The target was the bacterial small ribosomal subunit protein uS7.

Target sequence: MPRRKRVSRRSESDKHSKETKKYEYRRGVRRLEVVDPKYQSRNVASFIGKLMVDGKKSLAERILYQAFALIEQRQKRPALEVFEQAIRNATPTVEVKPRRVGGSTYQVPVDVRKERGLSLAMRWLIRSARARTGKSMVEKLASEIMDAAAGQGATIKKREETHRMAESNKAFIHYRW

Starting binder sequence: SKEEALKILNKLKEEANELLMKMLNKAAKTAKSSKEYKKEQNAALKFFKKAKEIIMKEMKKLQ

Here is the predicted structure of the unmutated complex.
């Protein structure tokens, strides 16, 4: 019998096997590929993961999807396009990394890898949105995303500061004695 | 002594480098535009180059 162990033996896993889990690498190592169920976007899925607090994924999804609805209402264009533009605008290309030389620690300019740049942009968007005052998280997030897509807002200011710090330390390294 | 003078000058060299780093980083953090940053960068470099010139002159006297 119990070919039926088919579902019953692993019924809990069968229910979960349909949910958004995919292997990402194929060369003998497999990783779960996570995509967002509504937009099928890795960036949206990553952003939801960074937005969530206390493992409350459903709440984070609702907040972001409602922010997207607000963006579409206000700008009359797909929210995903605005969101991707905001991320592109917020993504740093250089940063400083501490490096120990001769007993002292210096800030050394380094190129930012693509994956880290996306992570920084998303974290800055979330932190900047949370720092806004007066309104719901939905409205704060929508406003920050729209500002970043337009090249404005606290997130873009953070990217610019990060780039200036890299430039300043490049100058220091060039001129130091 | 000559040895003690060189130790003092090397310490001043290290302090000049630290000051340059601090001035440039402060400019990067506080500047509101690229033009403002460049102005502060140039001021920091001018000060640093003068300090370096003085310290190098004193080191040369000891050689």

All structures and changes in binding were predicted by computation, not measured in the laboratory.

The first design carried Leu24Gln, replacing a leucine in binder helix 1 that rested against target Ala171 and Phe172. Once Leu24Gln was introduced, predicted binding became much weaker. Gln24 formed a backbone hydrogen bond with target Ser168 but lost both nonpolar contacts, which probably mattered more. The starting binder remained the current lead.

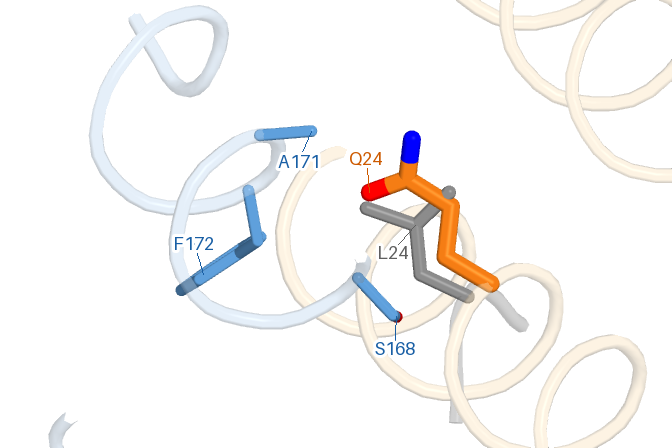
Leu24Gln near target Ser168, Ala171 and Phe172, with the old side chain in gray, the new one in orange and target residues in blue. The close-ups each come from a single predicted structure, whose polar contacts are dashed; the description keeps to bonds found in a majority of the models.

Leu20Asp+Leu24Tyr+Lys29His altered three helix 1 residues: Leu20 had touched target Phe172, Leu24 both Ala171 and Phe172, and Lys29 Met165. The outcome was a strongly destabilized modelled complex. The binder could not be placed reliably. A charge beside Phe172 or a bulky ring at position 24 may have been responsible, but the effects were not separable.

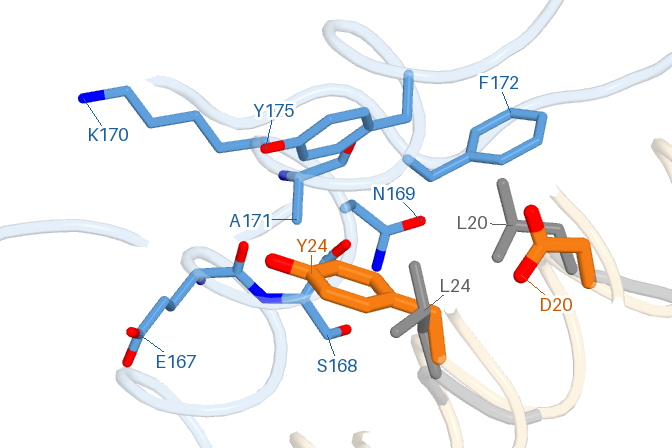
Leu24Tyr and Leu20Asp superposed on the lead's pose, near target Ser168, Ala171, Phe172 and Tyr175.

Ala28Asp changed a helix 1 alanine that lay against target Arg164 and Met165 and made a backbone hydrogen bond to Arg164. Engineered into the current lead, the mutation greatly loosened predicted binding. No dependable pose emerged, suggesting that the site could not accommodate a larger, charged group despite the nearby arginine.

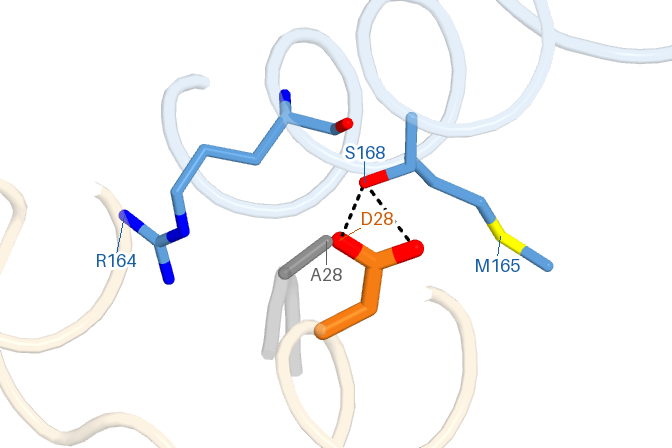
Ala28Asp with target Arg164, Met165 and Ser168.

Asn25Gln lengthened a helix 1 side chain that contacted target Met165 and hydrogen-bonded to Ser168 and Asn169. Against the target, the Asn25Gln form was predicted to perform better than the current lead, and replaced it. Gln25 only grazed those residues and target Gln107, so the contacts did not explain the gain.

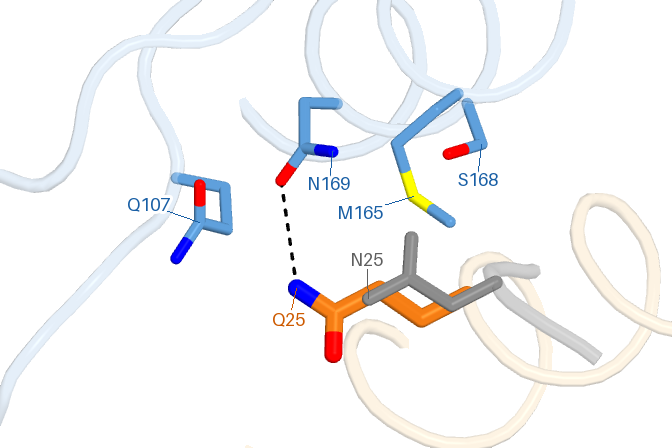
Asn25Gln with target Gln107, Met165, Ser168 and Asn169.

Met21Leu+Gln41Lys+Met56Lys spanned both binder helices. In helix 1, Met21 had touched target Phe172; in helix 2, Gln41 had brushed target Glu167 and Ala171, and Met56 had rested on Trp177. With these mutations introduced, the design became a tighter predicted binder and the current lead. Leu21 and Lys56 kept their aromatic partners, Lys41 formed a salt bridge with Glu167, and binder Tyr37 gained a hydrogen bond to the same glutamate. The charge pairing plausibly helped, although no mutation was tested alone.

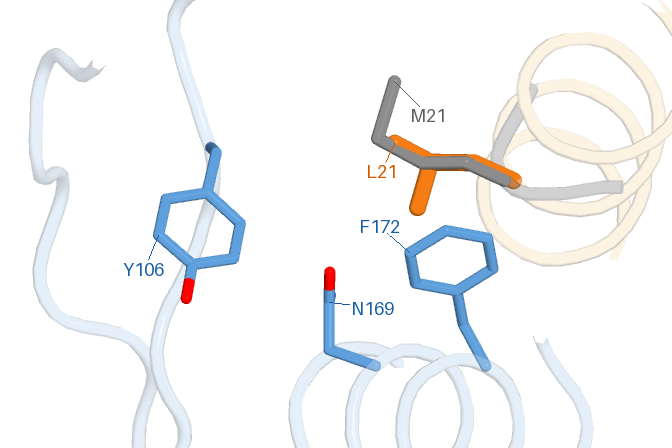
Met21Leu with target Tyr106, Asn169 and Phe172.

Asn17Asp+Lys49Phe+Lys56Phe came next. Asn17, in helix 1, had contacted target Arg176 and Trp177 and hydrogen-bonded to the Trp177 backbone; in helix 2, Lys49 had skimmed target Tyr175 and Lys56 had lain along Trp177. The computed outcome was a far less stable complex. Its geometry was uncertain. Aspartate lacks the hydrogen-bond donor of asparagine, a possible cause, but either phenylalanine could have contributed.

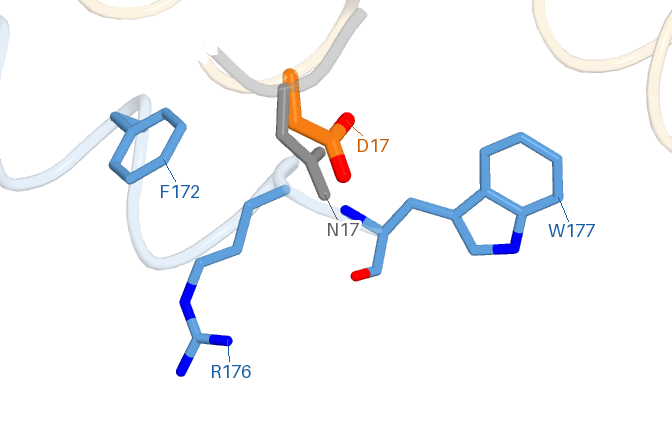
Asn17Asp superposed on the lead's pose, near target Phe172, Arg176 and Trp177.

Ser34Tyr replaced a helix 2 serine that had no consistent target contact. Built into the current lead, the mutation tightened predicted binding and was carried forward. Tyr34 lay against target Arg164 and Glu167 and hydrogen-bonded to the latter. Binder Tyr37 traded its Glu167 hydrogen bond and its packing against target Ser168 for hydrogen bonds to Ser168 and the Arg164 backbone, while binder Leu24 gained a backbone hydrogen bond to Ser168. The tyrosine probably extended the interface to a surface that serine could not reach.

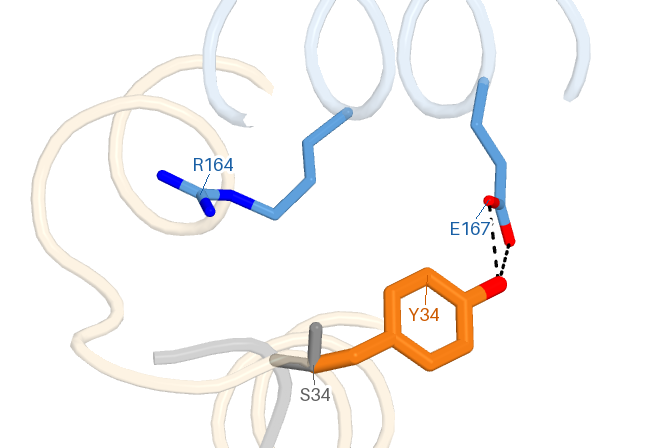
Ser34Tyr with target Arg164 and Glu167.

Ala28Ser added a hydroxyl to the binder alanine nestled against target Arg164 and Met165. This form performed far worse than the current lead in the prediction. The binder adopted a different pose, with Ser28 against target Pro78. Even a small polar group seemed poorly suited to the original snug site.

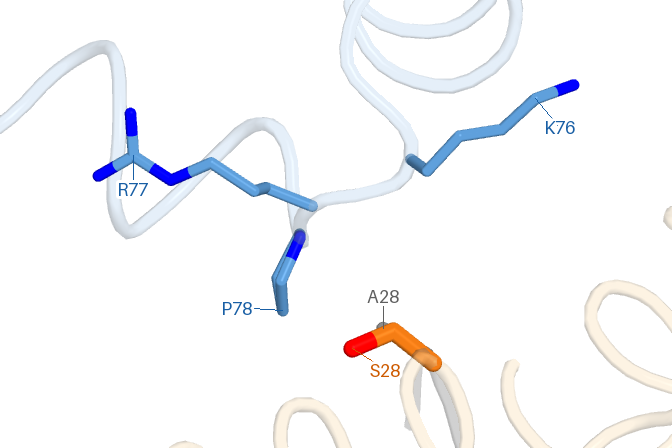
Ala28Ser near target Lys76, Arg77 and Pro78, with the lead superposed on the variant's pose.

Lys13Glu+Asn17Gly+Ala28Met changed helix 1, where Lys13 had touched target Trp177, Asn17 had met Phe172, Arg176 and Trp177, and Ala28 had adjoined Arg164 and Met165. Once all three were introduced, the design was expected to bind much more weakly. No reliable placement was found. Charge reversal, a helix-weakening glycine and crowding at position 28 were all possible causes.

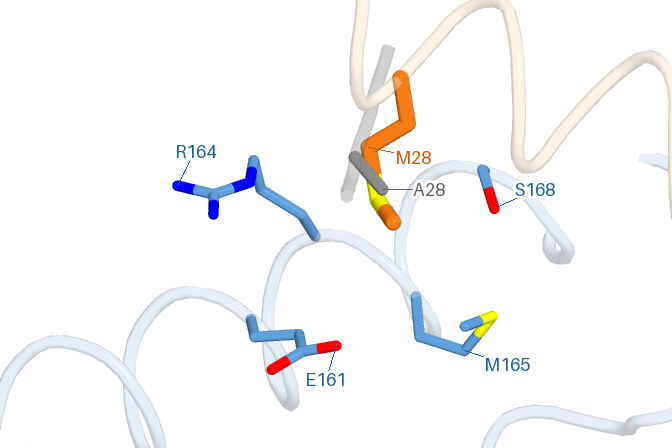
Ala28Met with target Glu161, Arg164, Met165 and Ser168.

Leu24Val shortened the binder leucine that contacted target Ser168, Ala171 and Phe172. The predicted outcome was a marked destabilization of the complex. Val24 reached only Ser168, and the hydrogen bonds of binder Gln25 and Tyr37 rearranged. As with glutamine, Ala171 and Phe172 were lost, suggesting that this position needed both the reach and the nonpolar character of leucine.

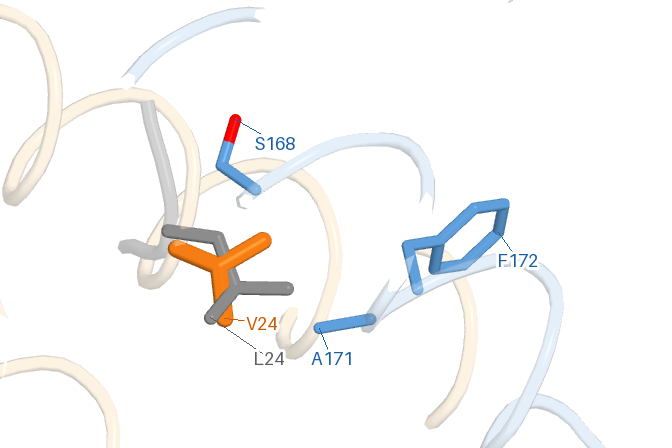
Leu24Val with target Ser168, Ala171 and Phe172.

Gln25Ser replaced the binder glutamine that by now rested on target Met165. Engineered into the current lead, it sharply loosened modelled binding. The pose shifted, and Ser25 had no persistent partner. Serine was probably too short to reach the surface available to asparagine and glutamine.

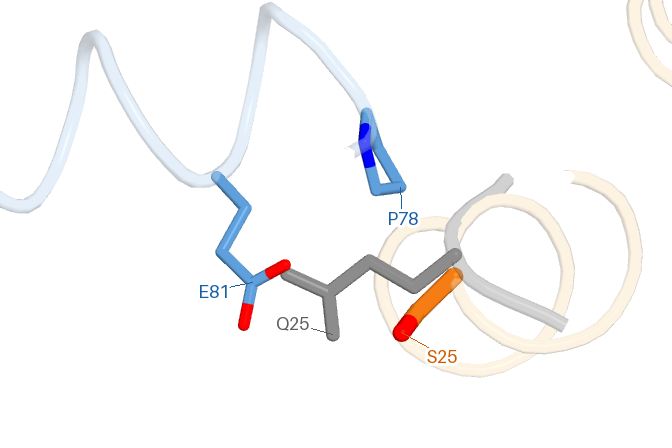
Gln25Ser near target Pro78 and Glu81, with the lead superposed on the variant's pose.

Leu20Asn put an amide in place of a binder leucine lying against target Phe172. Against the target, this form was predicted to perform much worse than the current lead. Its position could not be established. Because the two side chains are similar in size, lost hydrophobic contact with the ring was the likely reason.

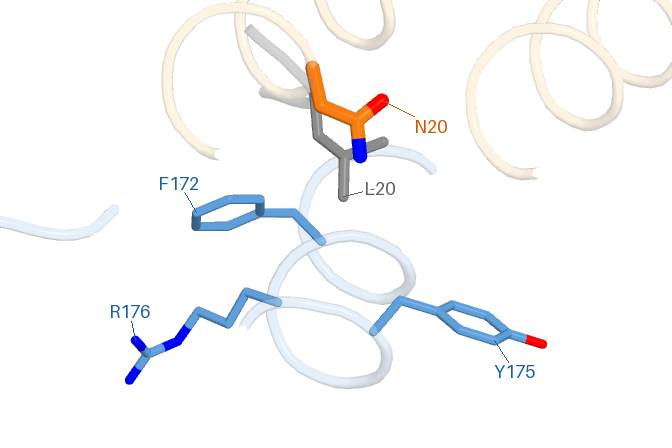
Leu20Asn superposed on the lead's pose, near target Phe172, Tyr175 and Arg176.

Tyr37Glu exchanged a helix 2 tyrosine that contacted target Arg164 and Glu167 and hydrogen-bonded to Ser168 and to the backbones of Arg164 and Ser168. Once it was introduced, the design became a far weaker predicted binder. No clear binding mode remained. Glutamate presumably could not replace the ring's packing and may have been repelled by Glu167.

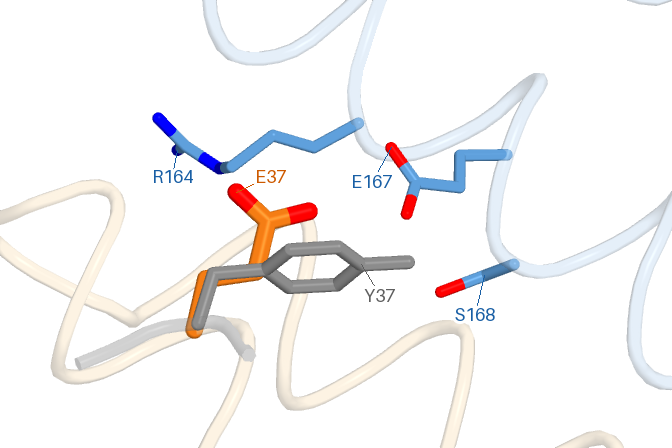
Tyr37Glu superposed on the lead's pose, near target Arg164, Glu167 and Ser168.

Asn17Ile replaced the binder asparagine that sat among target Phe172, Arg176 and Trp177 and bonded to the Trp177 backbone. The outcome was a greatly destabilized computed complex. The new contacts were uncertain, but an isoleucine side chain cannot hydrogen-bond, so the amide had probably helped to anchor the target's terminal loop.

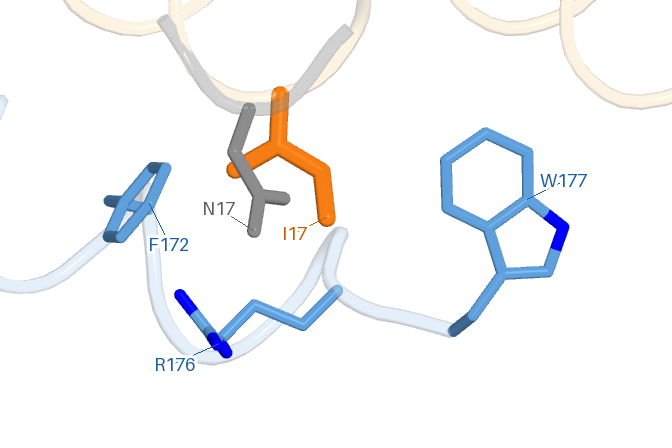
Asn17Ile with target Phe172, Arg176 and Trp177.

Lys38Phe changed a helix 2 lysine that made only glancing contact with target Glu167. Placed in the current lead, the mutation substantially loosened predicted binding. Phe38 found no steady partner, and the pose shifted. Binder Leu24 and Tyr37 lost backbone hydrogen bonds with target Ser168 and Arg164, respectively, and binder Lys29 left Met165. The lysine's slight contact hardly explained this, although its charge may have complemented Glu167.

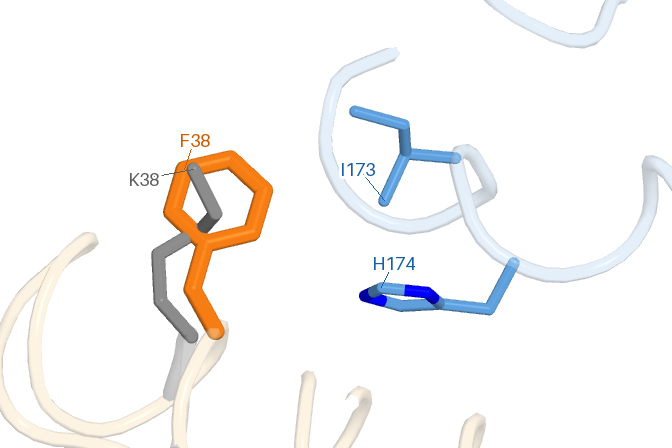
Lys38Phe near target Ile173 and His174, with the lead superposed on the variant's pose.

Leu20Lys+Ala28Ser+Tyr37Arg altered the binder leucine on target Phe172, the alanine beside Arg164 and Met165, and the tyrosine spanning Arg164, Glu167 and Ser168. This form fared far worse than the current lead in modelled binding. It yielded no trustworthy pose. Ala28Ser had been damaging alone, and the two charged residues may have disrupted packing further.

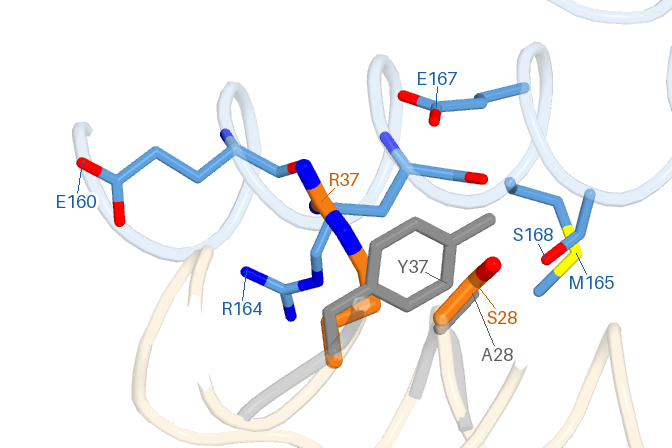
Ala28Ser and Tyr37Arg superposed on the lead's pose, near target Arg164, Met165, Glu167 and Ser168.

The best design overall was Met21Leu+Asn25Gln+Ser34Tyr+Gln41Lys+Met56Lys. It had a confidently modelled interface and was predicted to bind far better than the starting binder.

Final binder sequence: SKEEALKILNKLKEEANELLLKMLQKAAKTAKSYKEYKKEKNAALKFFKKAKEIIKKEMKKLQ

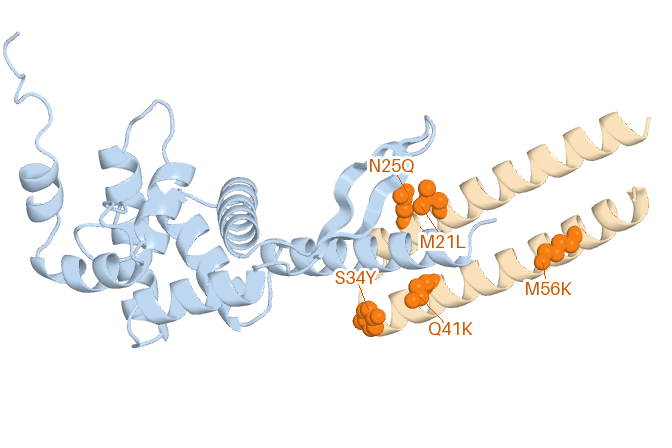
The final complex, with the target in pale blue, the binder in pale orange and side chains that differ from the start as orange spheres.

Overall, the predictions favored a binder covering the target's C-terminal stretch from Arg164 to Trp177. On binder helix 1, they favored leucines at 20 and 24 against target Phe172, supported by a nonpolar residue at 21, together with asparagine at 17 for the Trp177 backbone, glutamine at 25 beside Met165, and a small alanine at 28 against Arg164 and Met165. On helix 2, they favored tyrosines at 34 and 37, which combined packing with hydrogen bonds around target Arg164, Glu167 and Ser168, and lysines near Glu167 at 38 and possibly 41. Binder Leu45 and Lys49 covered target Tyr175, and Lys13, Phe48, Lys52, Ile55 and Lys56 surrounded target Trp177, although none of these was varied alone. The predictions disfavored polar residues at binder positions 20 and 24, a shorter side chain at 24 or 25, the larger replacements tried at 28, loss of the amide at 17, an acid at 37 and phenylalanine at 38.